User: A lysine sits almost at the end of the target's chain, where a short helical stretch gives way to the tail. The protein is a Bacillales member of the type II restriction endonuclease family, possibly just one domain, and the binder is a nanobody.

Target sequence: MTGKQFEEYLYHLLSKKGYKVRLTKTTGDFGADLLLTSPTGKCIVVQVKRYKKNVGIKAVQEVGTAMPHYQASEAWVVTNSYYTKAACTLAKSNDVHLYNREDLINWIVKVKKTKVS

Starting nanobody: QVQLVESGGRLVQTGGSLRLSCAASGDTSSIVFMGWFRQAPGKEREFVAAIIVFFGETYYADSVAGRFTISRDNAKNTVALQMNSLKPEDTAIYYCAALSFLSDSDEYDYWGQGTQVTVSS

Predicted structure:
């Protein structure tokens, strides 16, 4: 699965969770891959990382700088993998929300009430 | 539009093994689950196994846990069901199914034609 296919997965998944989802420019000039509007109207910037290994501090730094550009109230990183200790530390100090592989699996299960037993 | 095609169903003896395969084609980008259901004549379809397409997380019905293994080859867009230690109660038509994020229902959106598995004593 390519990074573009992963972004499409998240587009559908987050739309089903009630978010209005928009793709940003793919160049990453401003550090976000998706813009979300929550059901309550919050604007959220999201950096998406499809990695085989842990996500480092760069993703946290990029999404943090995107927040003021898009006038967002929340910043997220979302990955199919996990985060380094340094990324977790930086995200906590900068109030960036990190979502990992288990978070995504839980989102999928909750959205789709599929019989799995 | 997604098309699913099953293969591999046949007659086997109790205690035997069988591998089913399902090929998916078309616009598969919204598919979140692929899996197997089965139906004996006059009975409701029942869940057998499922896999989350992107993550590879697997789920099994209690009646087949430890005997059946679901797997996916992302490069080939195929899902397989390895069936070991087969019992006469496993006799059914086996359907491949796929569930999309676009559906609001608990039912799977796409179904194959089915493949017959018969387990003789």
């Amino acid at each position: 699965m390519t990074g573009k296919q992963f972004e499409e997965y998240l587009y559908h998944l987050l739309s089903k969770k009630g978010y209005k989802v928009r793709l940003t420019k793919t160049t990453g000039d401003f550090g976000a891959d998706l813009l979300l509007t929550s059901p309550t109207g919050k604007c959220i910037v999201v950096q998406v990382k499809r990695y085989k290994k842990n996500v480092g501090i760069k993703a946290v730094q990029e999404v943090g700088t995107a927040m003021p550009h898009y006038q967002a109230s929340e910043a997220w990183v979302v990955t199919n993998s996990y985060y380094t200790k340094a990324a977790c530390t930086l995200a906590k100090s900068n109030d960036v929300h990190l979502y990992n592989r288990e978070d995504l699996i839980n989102w999928i299960v909750k959205v789709k009430k599929t019989k799995v037993s | 539009q997604v098309q699913l095609v099953e293969s591999g169903g046949r007659l086997v003896q109790t205690g035997g093994s069988l591998r089913l395969s399902c090929a998916a084609s078309g616009d598969t980008s919204s598919i979140v689950f692929m899996g197997w259901f089965r139906q004996a004549p006059g009975k409701e379809r029942e869940f057998v196994a499922a896999i989350i397409v992107f993550f590879g997380e697997t789920y099994y019905a209690d009646s087949v846990a430890g005997r059946f293994t679901i797997s996916r080859d992302n490069a080939k867009n195929t899902v397989a069901l390895q069936m070991n230690s087969l019992k006469p109660e496993d006799t059914a038509i086996y359907y491949c199914a796929a569930l999309s994020f676009l559906s609001d229902s608990d039912e799977y959106d796409y179904w194959g034609q089915g493949t017959q598995v018969t387990v003789s004593s």

How should I read the results?

Model: Every structure and outcome here is computed, and none has been checked by experiment. Numbering runs sequentially along each chain, with no antibody scheme. Each round makes swaps in the current lead, initially the starting nanobody, which has no reliably predicted pose.

User: What happens with p.Phe33Ile/p.Phe101Tyr, in CDR1 and CDR3?

Model: Neither phenylalanine has a dependable contact to begin with. The variant ranks lower. Trading one ring for a branched chain and adding a hydroxyl to the other leaves the pose uncertain.

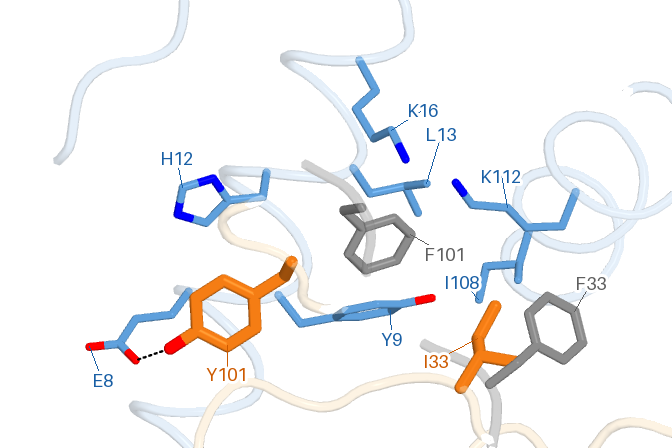
The p.Phe33Ile/p.Phe101Tyr swaps near target Tyr9, His12 and Ile108, with old side chains gray, new ones orange and target residues blue. The close-ups each come from a single predicted structure, whose polar contacts are dashed; the text goes by what most predictions agree on, which may be fewer bonds.

User: And p.Tyr59His/p.Tyr108Trp, in CDR2 and CDR3?

Model: Neither tyrosine has a known partner. This pair is inferior by the score. Both positions stay aromatic, but no trustworthy pose emerges to explain the drop.

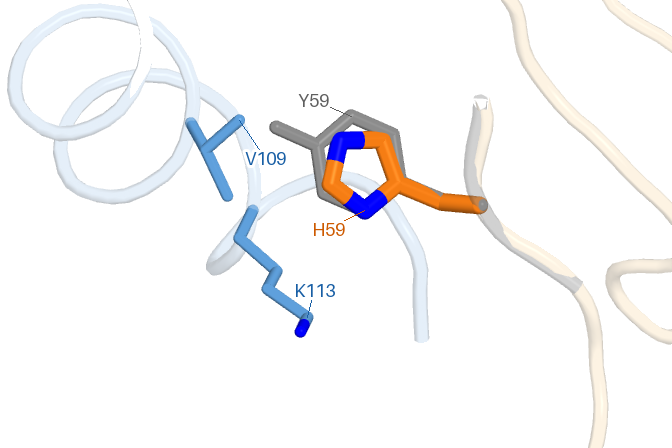
The p.Tyr59His swap near target Val109 and Lys113, with the old binder laid onto the new pose.

User: How about p.Phe33Leu/p.Phe54Tyr?

Model: These CDR1 and CDR2 rings have no assignable contacts yet. Predicted affinity is lower. The smaller leucine and more polar tyrosine cannot be placed with confidence either.

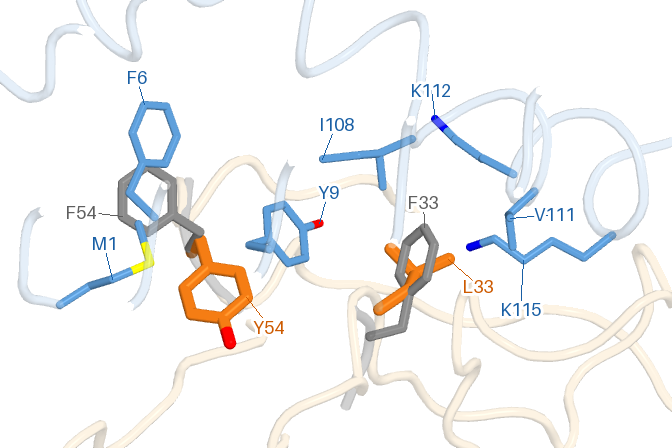
The p.Phe33Leu/p.Phe54Tyr swaps near target Met1, Phe6, Ile108 and Lys112.

User: What does p.Tyr59Leu/p.Leu102Glu do?

Model: It removes a CDR2 ring and charges a hydrophobic CDR3 position, both without established partners. It is predicted to weaken binding, and the docking remains unresolved.

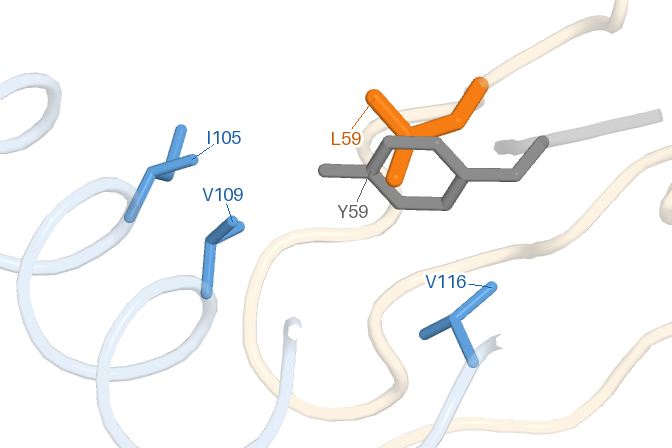
The p.Tyr59Leu swap near target Ile105, Val109 and Val116.

User: What about p.Ser29Gly/p.Tyr108Phe?

Model: Each swap removes a hydroxyl, in CDR1 and CDR3 respectively, from a residue whose contacts are unknown. The design ranks lower, with no credible interface to show why.

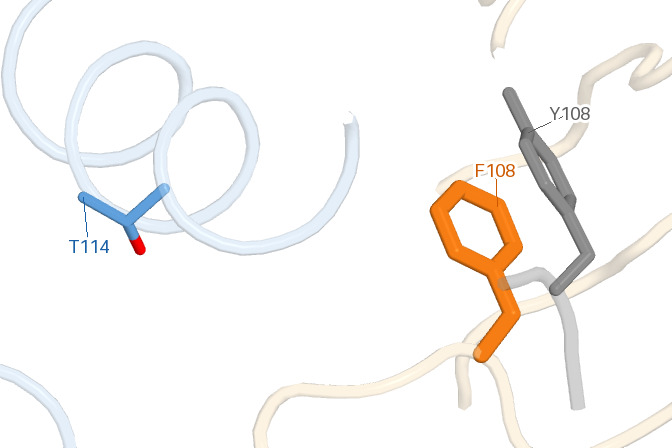
The p.Tyr108Phe swap near target Thr114.

User: And p.Phe54Pro/p.Asp106Val?

Model: Neither the CDR2 ring nor the CDR3 acid has a defined partner. The result is inferior by the score. Proline restricts a loop and valine removes a charge, but the pose is too uncertain to blame either.

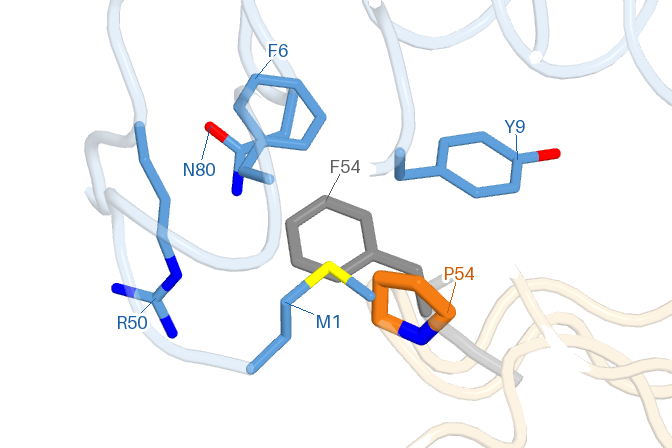
The p.Phe54Pro swap near target Met1, Phe6, Tyr9 and Asn80.

User: How does p.Tyr59His/p.Asp106Thr fare?

Model: Both old residues still lack reliable contacts. Predicted affinity falls, and the pose stays unsettled. The starting nanobody remains the current lead.

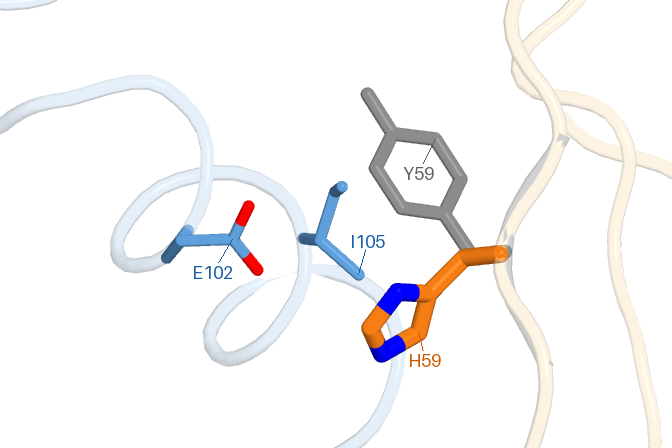
The p.Tyr59His swap near target Glu102 and Ile105, with the old binder laid onto the new pose.

User: What about p.Tyr59Phe/p.Leu99Asp?

Model: These take a hydroxyl off CDR2 and put an acid into CDR3, at positions with no known contacts. The variant ranks far higher and becomes the current lead, carrying both swaps forward.

A confident pose appears. Binder Phe59 rests on target Val109 and Val116, while binder Asp99 forms salt bridges with target Lys112 and Lys115. A nonpolar ring plausibly suits the valines, and a carboxylate complements the lysines as leucine cannot. Because the swaps arrive together, neither gets sole credit.

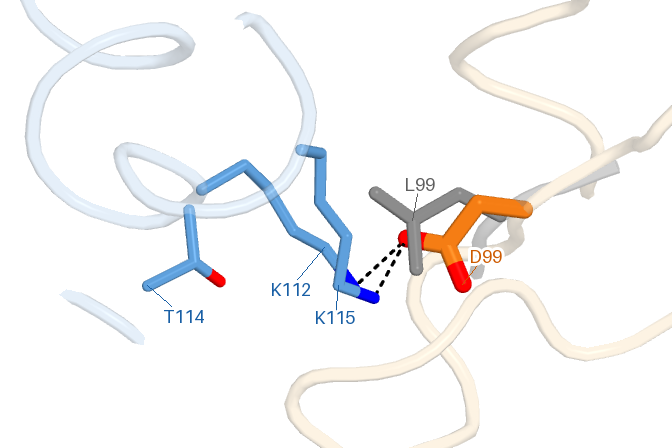
The p.Leu99Asp swap near target Lys112, Thr114 and Lys115.

User: What happens with p.Phe54Asp/p.Phe55Arg in CDR2?

Model: Binder Phe54 lies against target Met1, Phe6, Tyr9 and Asn80. Binder Phe55 nestles among target Asn80, Arg101, Leu104, Ile105 and Ile108, with a backbone hydrogen bond to Arg101. The swaps are predicted to weaken binding greatly, and the pose is no longer reliable. Charged groups are costly to bury, so they probably suit this largely hydrophobic patch poorly.

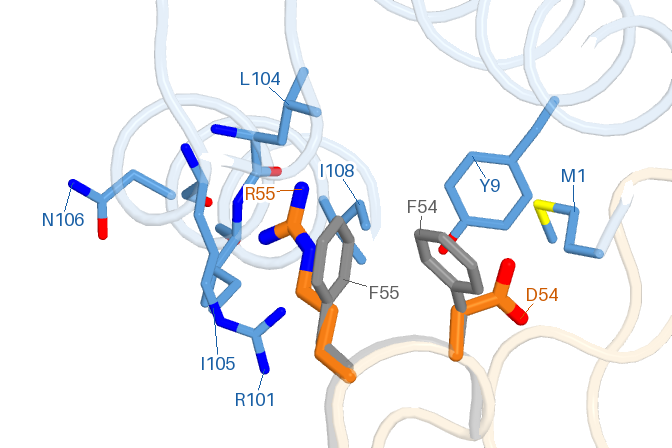
The p.Phe54Asp/p.Phe55Arg swaps near target Met1, Tyr9, Arg101 and Ile105, with the variant laid onto the earlier pose.

User: And p.Glu57Trp/p.Tyr108Phe?

Model: Binder Glu57, in CDR2, leans on target Ile105. Binder Tyr108 lies along target Lys115 and hydrogen-bonds to its backbone. The variant is far inferior by the score and has no dependable pose. Phenylalanine lacks the hydroxyl for that bond, and tryptophan may crowd the helix, so either could be responsible.

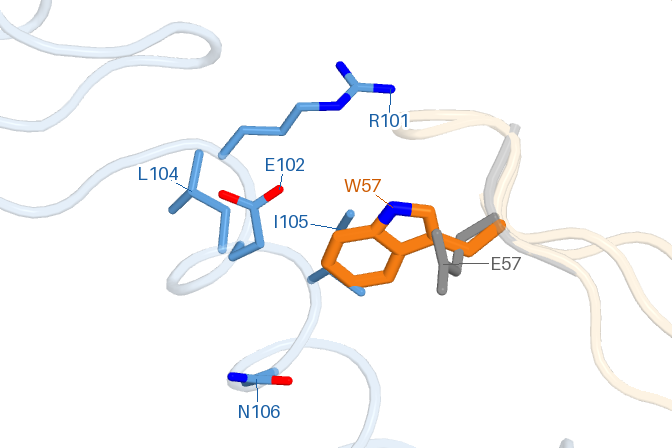
The p.Glu57Trp swap near target Arg101, Glu102 and Ile105, with the variant laid onto the earlier pose.

User: What about p.Ile52Val/p.Tyr108Phe?

Model: Binder Ile52, in CDR2, touches target Ile108, and binder Tyr108 holds the backbone of target Lys115. Predicted affinity is much lower, and confidence in the pose is lost. The missing hydroxyl is shared with the previous round, which makes it a suspect, though the shorter valine may contribute.

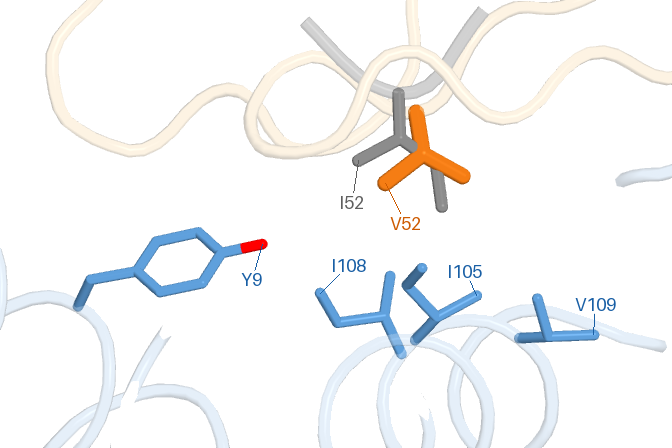
The p.Ile52Val swap near target Tyr9, Ile105, Ile108 and Val109.

User: How does p.Phe54Ala/p.Phe101Tyr do?

Model: Binder Phe54 covers target Met1, Phe6, Tyr9 and Asn80. Binder Phe101 meets target Tyr9, His12 and Leu13, with a backbone hydrogen bond to Lys16. The pair ranks lower.

Ala54 reaches only Met1, and Tyr101 keeps its predecessor's contacts except Leu13. Binder Val32 settles against target Tyr9, but that apparently does not make up for the lost hydrophobic packing.

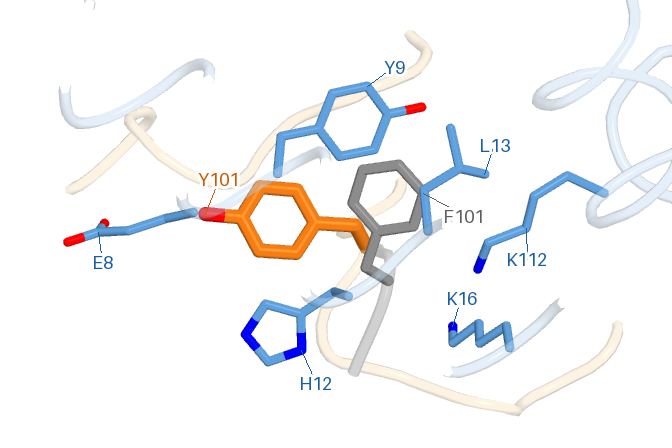
The p.Phe101Tyr swap near target Tyr9, His12, Leu13 and Lys16.

User: And p.Val32Tyr/p.Ser105Gln?

Model: Binder Val32, in CDR1, only grazes target Tyr9 and Ile108. Binder Ser105, in CDR3, makes a backbone hydrogen bond to target Lys115. The design is inferior by the score.

Tyr32 packs against target Met1 and Tyr9, Gln105 keeps the backbone bond, and CDR3 gains contacts with target His12, Thr114 and Lys115. However, binder Ile52 leaves target Ile108, and binder Phe54 leaves target Tyr9. These mixed changes do not clearly explain the drop.

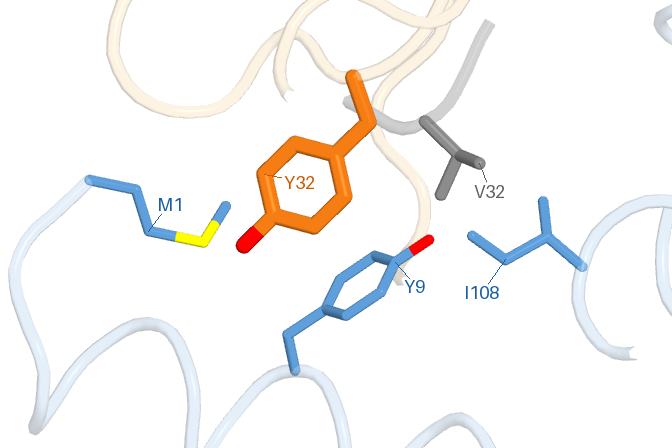
The p.Val32Tyr swap near target Met1, Tyr9 and Ile108.

User: What does p.Phe59Tyr/p.Asp104Tyr do?

Model: Binder Phe59 sits on target Val109 and Val116, and binder Asp104, in CDR3, pairs with target Lys16. The change is predicted to weaken binding.

Tyr59 keeps both valines, but Tyr104 merely brushes the lysine. Binder Phe54 trades target Tyr9 for Arg50, and binder Ile52 loses target Ile108. The broken salt bridge is a likely cost, although the restored hydroxyl may also matter.

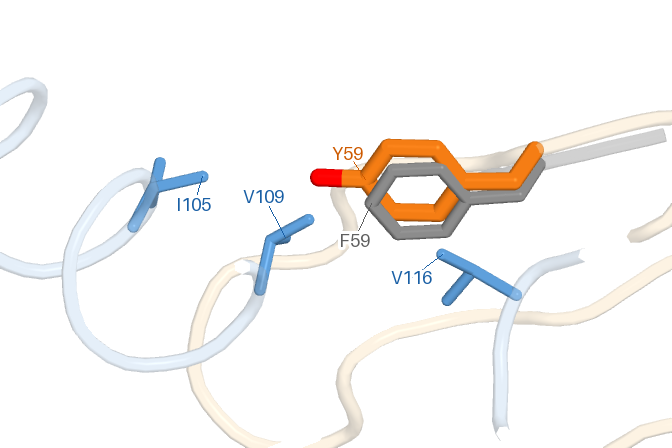
The p.Phe59Tyr swap near target Ile105, Val109 and Val116.

User: What about p.Phe55Trp/p.Asp104Glu?

Model: Binder Phe55 fills the patch around target Leu104, Ile105 and Ile108 and bonds through its backbone to target Arg101. Binder Asp104 bridges to target Lys16. This variant ranks far lower.

Trp55 keeps the packing partners and Glu104 keeps the salt bridge, but the bond to Arg101 disappears. Binder Phe54 loses target Phe6 and Asn80, and binder Phe101 loses its bond to Lys16, despite new CDR3 contacts with target His12 and Thr114. The larger side chains may push their loops out of position.

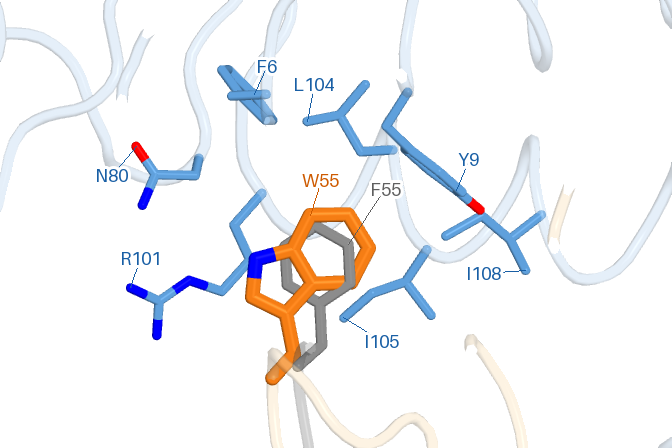
The p.Phe55Trp swap near target Arg101, Leu104, Ile105 and Ile108.

User: And p.Phe54Tyr/p.Asp99Asn?

Model: Binder Phe54 contacts target Met1, Phe6, Tyr9 and Asn80, while binder Asp99 pairs with target Lys112 and Lys115. Predicted affinity is lower.

Tyr54 retains its packing and adds a hydrogen bond to Asn80. Asn99 touches Lys112 and bonds to target Thr114, but has no salt bridges. Binder Phe33, Ser105 and Glu107 all let go of Lys115, with Ser105 shifting to Lys112. This suggests that the negative charge helps hold the target's tail in place.

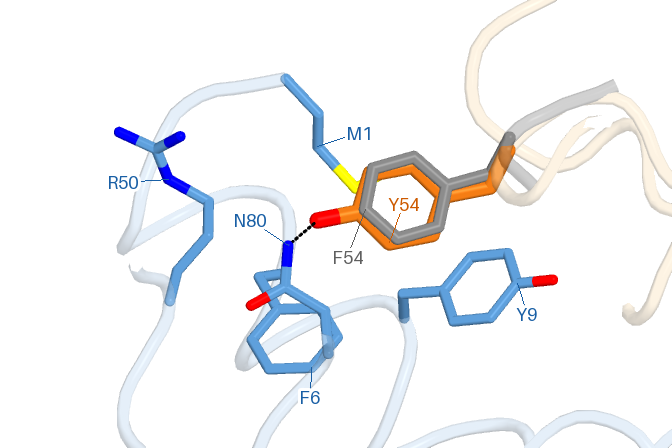
The p.Phe54Tyr swap near target Met1, Phe6, Tyr9 and Asn80.

User: How about p.Val32Phe/p.Asp106Arg?

Model: Binder Val32 skims target Tyr9 and Ile108, and binder Asp106 hardly reaches target Thr114 and Lys115. The pair is superior by the score, and both swaps join the current lead.

Phe32 spans target Met1, Tyr9 and Ile108, the last of which Tyr32 did not pack against. Arg106 rests on Thr114 and makes a backbone hydrogen bond to it, and binder Leu102 gains target His12. Binder Ile52 loses target Ile108, binder Phe54 loses target Tyr9, and binder Asp99 loses its bridge to target Lys112. Fuller packing by the nonpolar ring may outweigh these losses, though its effect is not isolated.

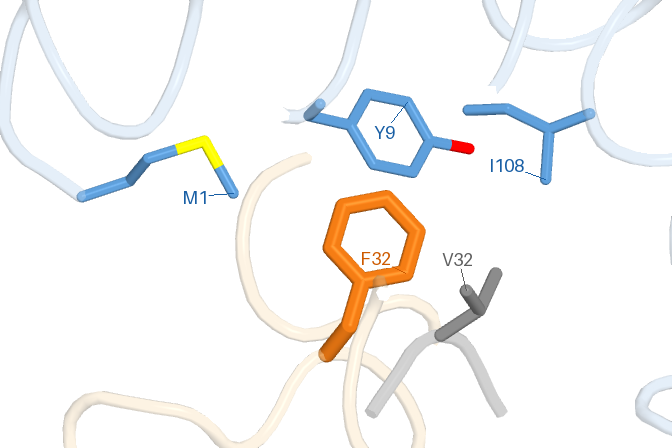
The p.Val32Phe swap near target Met1, Tyr9 and Ile108.

User: What happens with p.Arg106Asp/p.Glu107Tyr in CDR3?

Model: Binder Arg106 touches target Thr114, and it and binder Glu107 make backbone hydrogen bonds to target Thr114 and Lys115, respectively. The variant ranks about the same, so the current lead stays.

Asp106 and Tyr107 preserve all these contacts, probably because backbone bonds depend little on the side chain. That hints that Phe32 mattered more than Arg106 in the previous round.

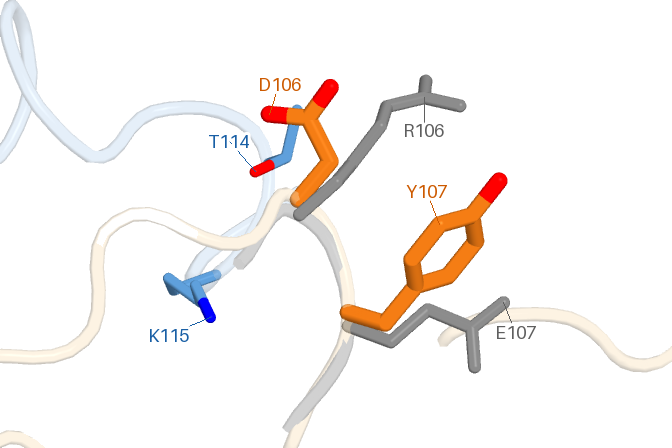
The p.Arg106Asp/p.Glu107Tyr swaps near target Thr114 and Lys115.

User: Which design is best overall?

Model: The one carrying p.Val32Phe/p.Tyr59Phe/p.Leu99Asp/p.Asp106Arg. It ranks far higher than the start and has a confidently predicted interface.

Final nanobody: QVQLVESGGRLVQTGGSLRLSCAASGDTSSIFFMGWFRQAPGKEREFVAAIIVFFGETFYADSVAGRFTISRDNAKNTVALQMNSLKPEDTAIYYCAADSFLSDSREYDYWGQGTQVTVSS

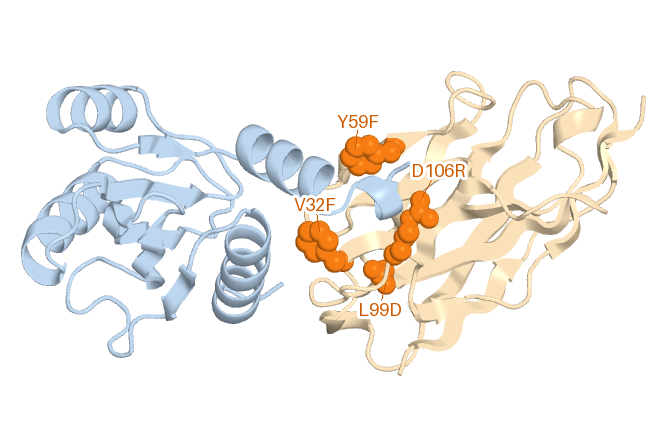
The final complex, with the target pale blue, the binder pale orange and side chains that differ from the start as orange spheres.

User: So what does this target want from a binder?

Model: The predictions favor nonpolar rings over its hydrophobic helical surface. Binder Phe32 and Phe54 cover the region around target Met1, Phe6 and Tyr9, with binder Phe101 also on Tyr9. Binder Phe55 fits against target Leu104, Ile105 and Ile108, while binder Phe33, Phe59 and framework Phe47 gather around target Val116.

They also favor acids facing the lysines: binder Asp99 at target Lys115, and binder Asp104 at target Lys16. CDR3 holds target Lys112, Thr114 and Lys115 through backbone hydrogen bonds, aided by the hydroxyl of binder Tyr108. Binder positions 106 and 107 appear tolerant.

With the caution that every swap was made in a pair, the predictions argue against charging binder positions 54 and 55, shrinking 54, enlarging 55, neutralizing 99 or 104, and removing the hydroxyl at 108.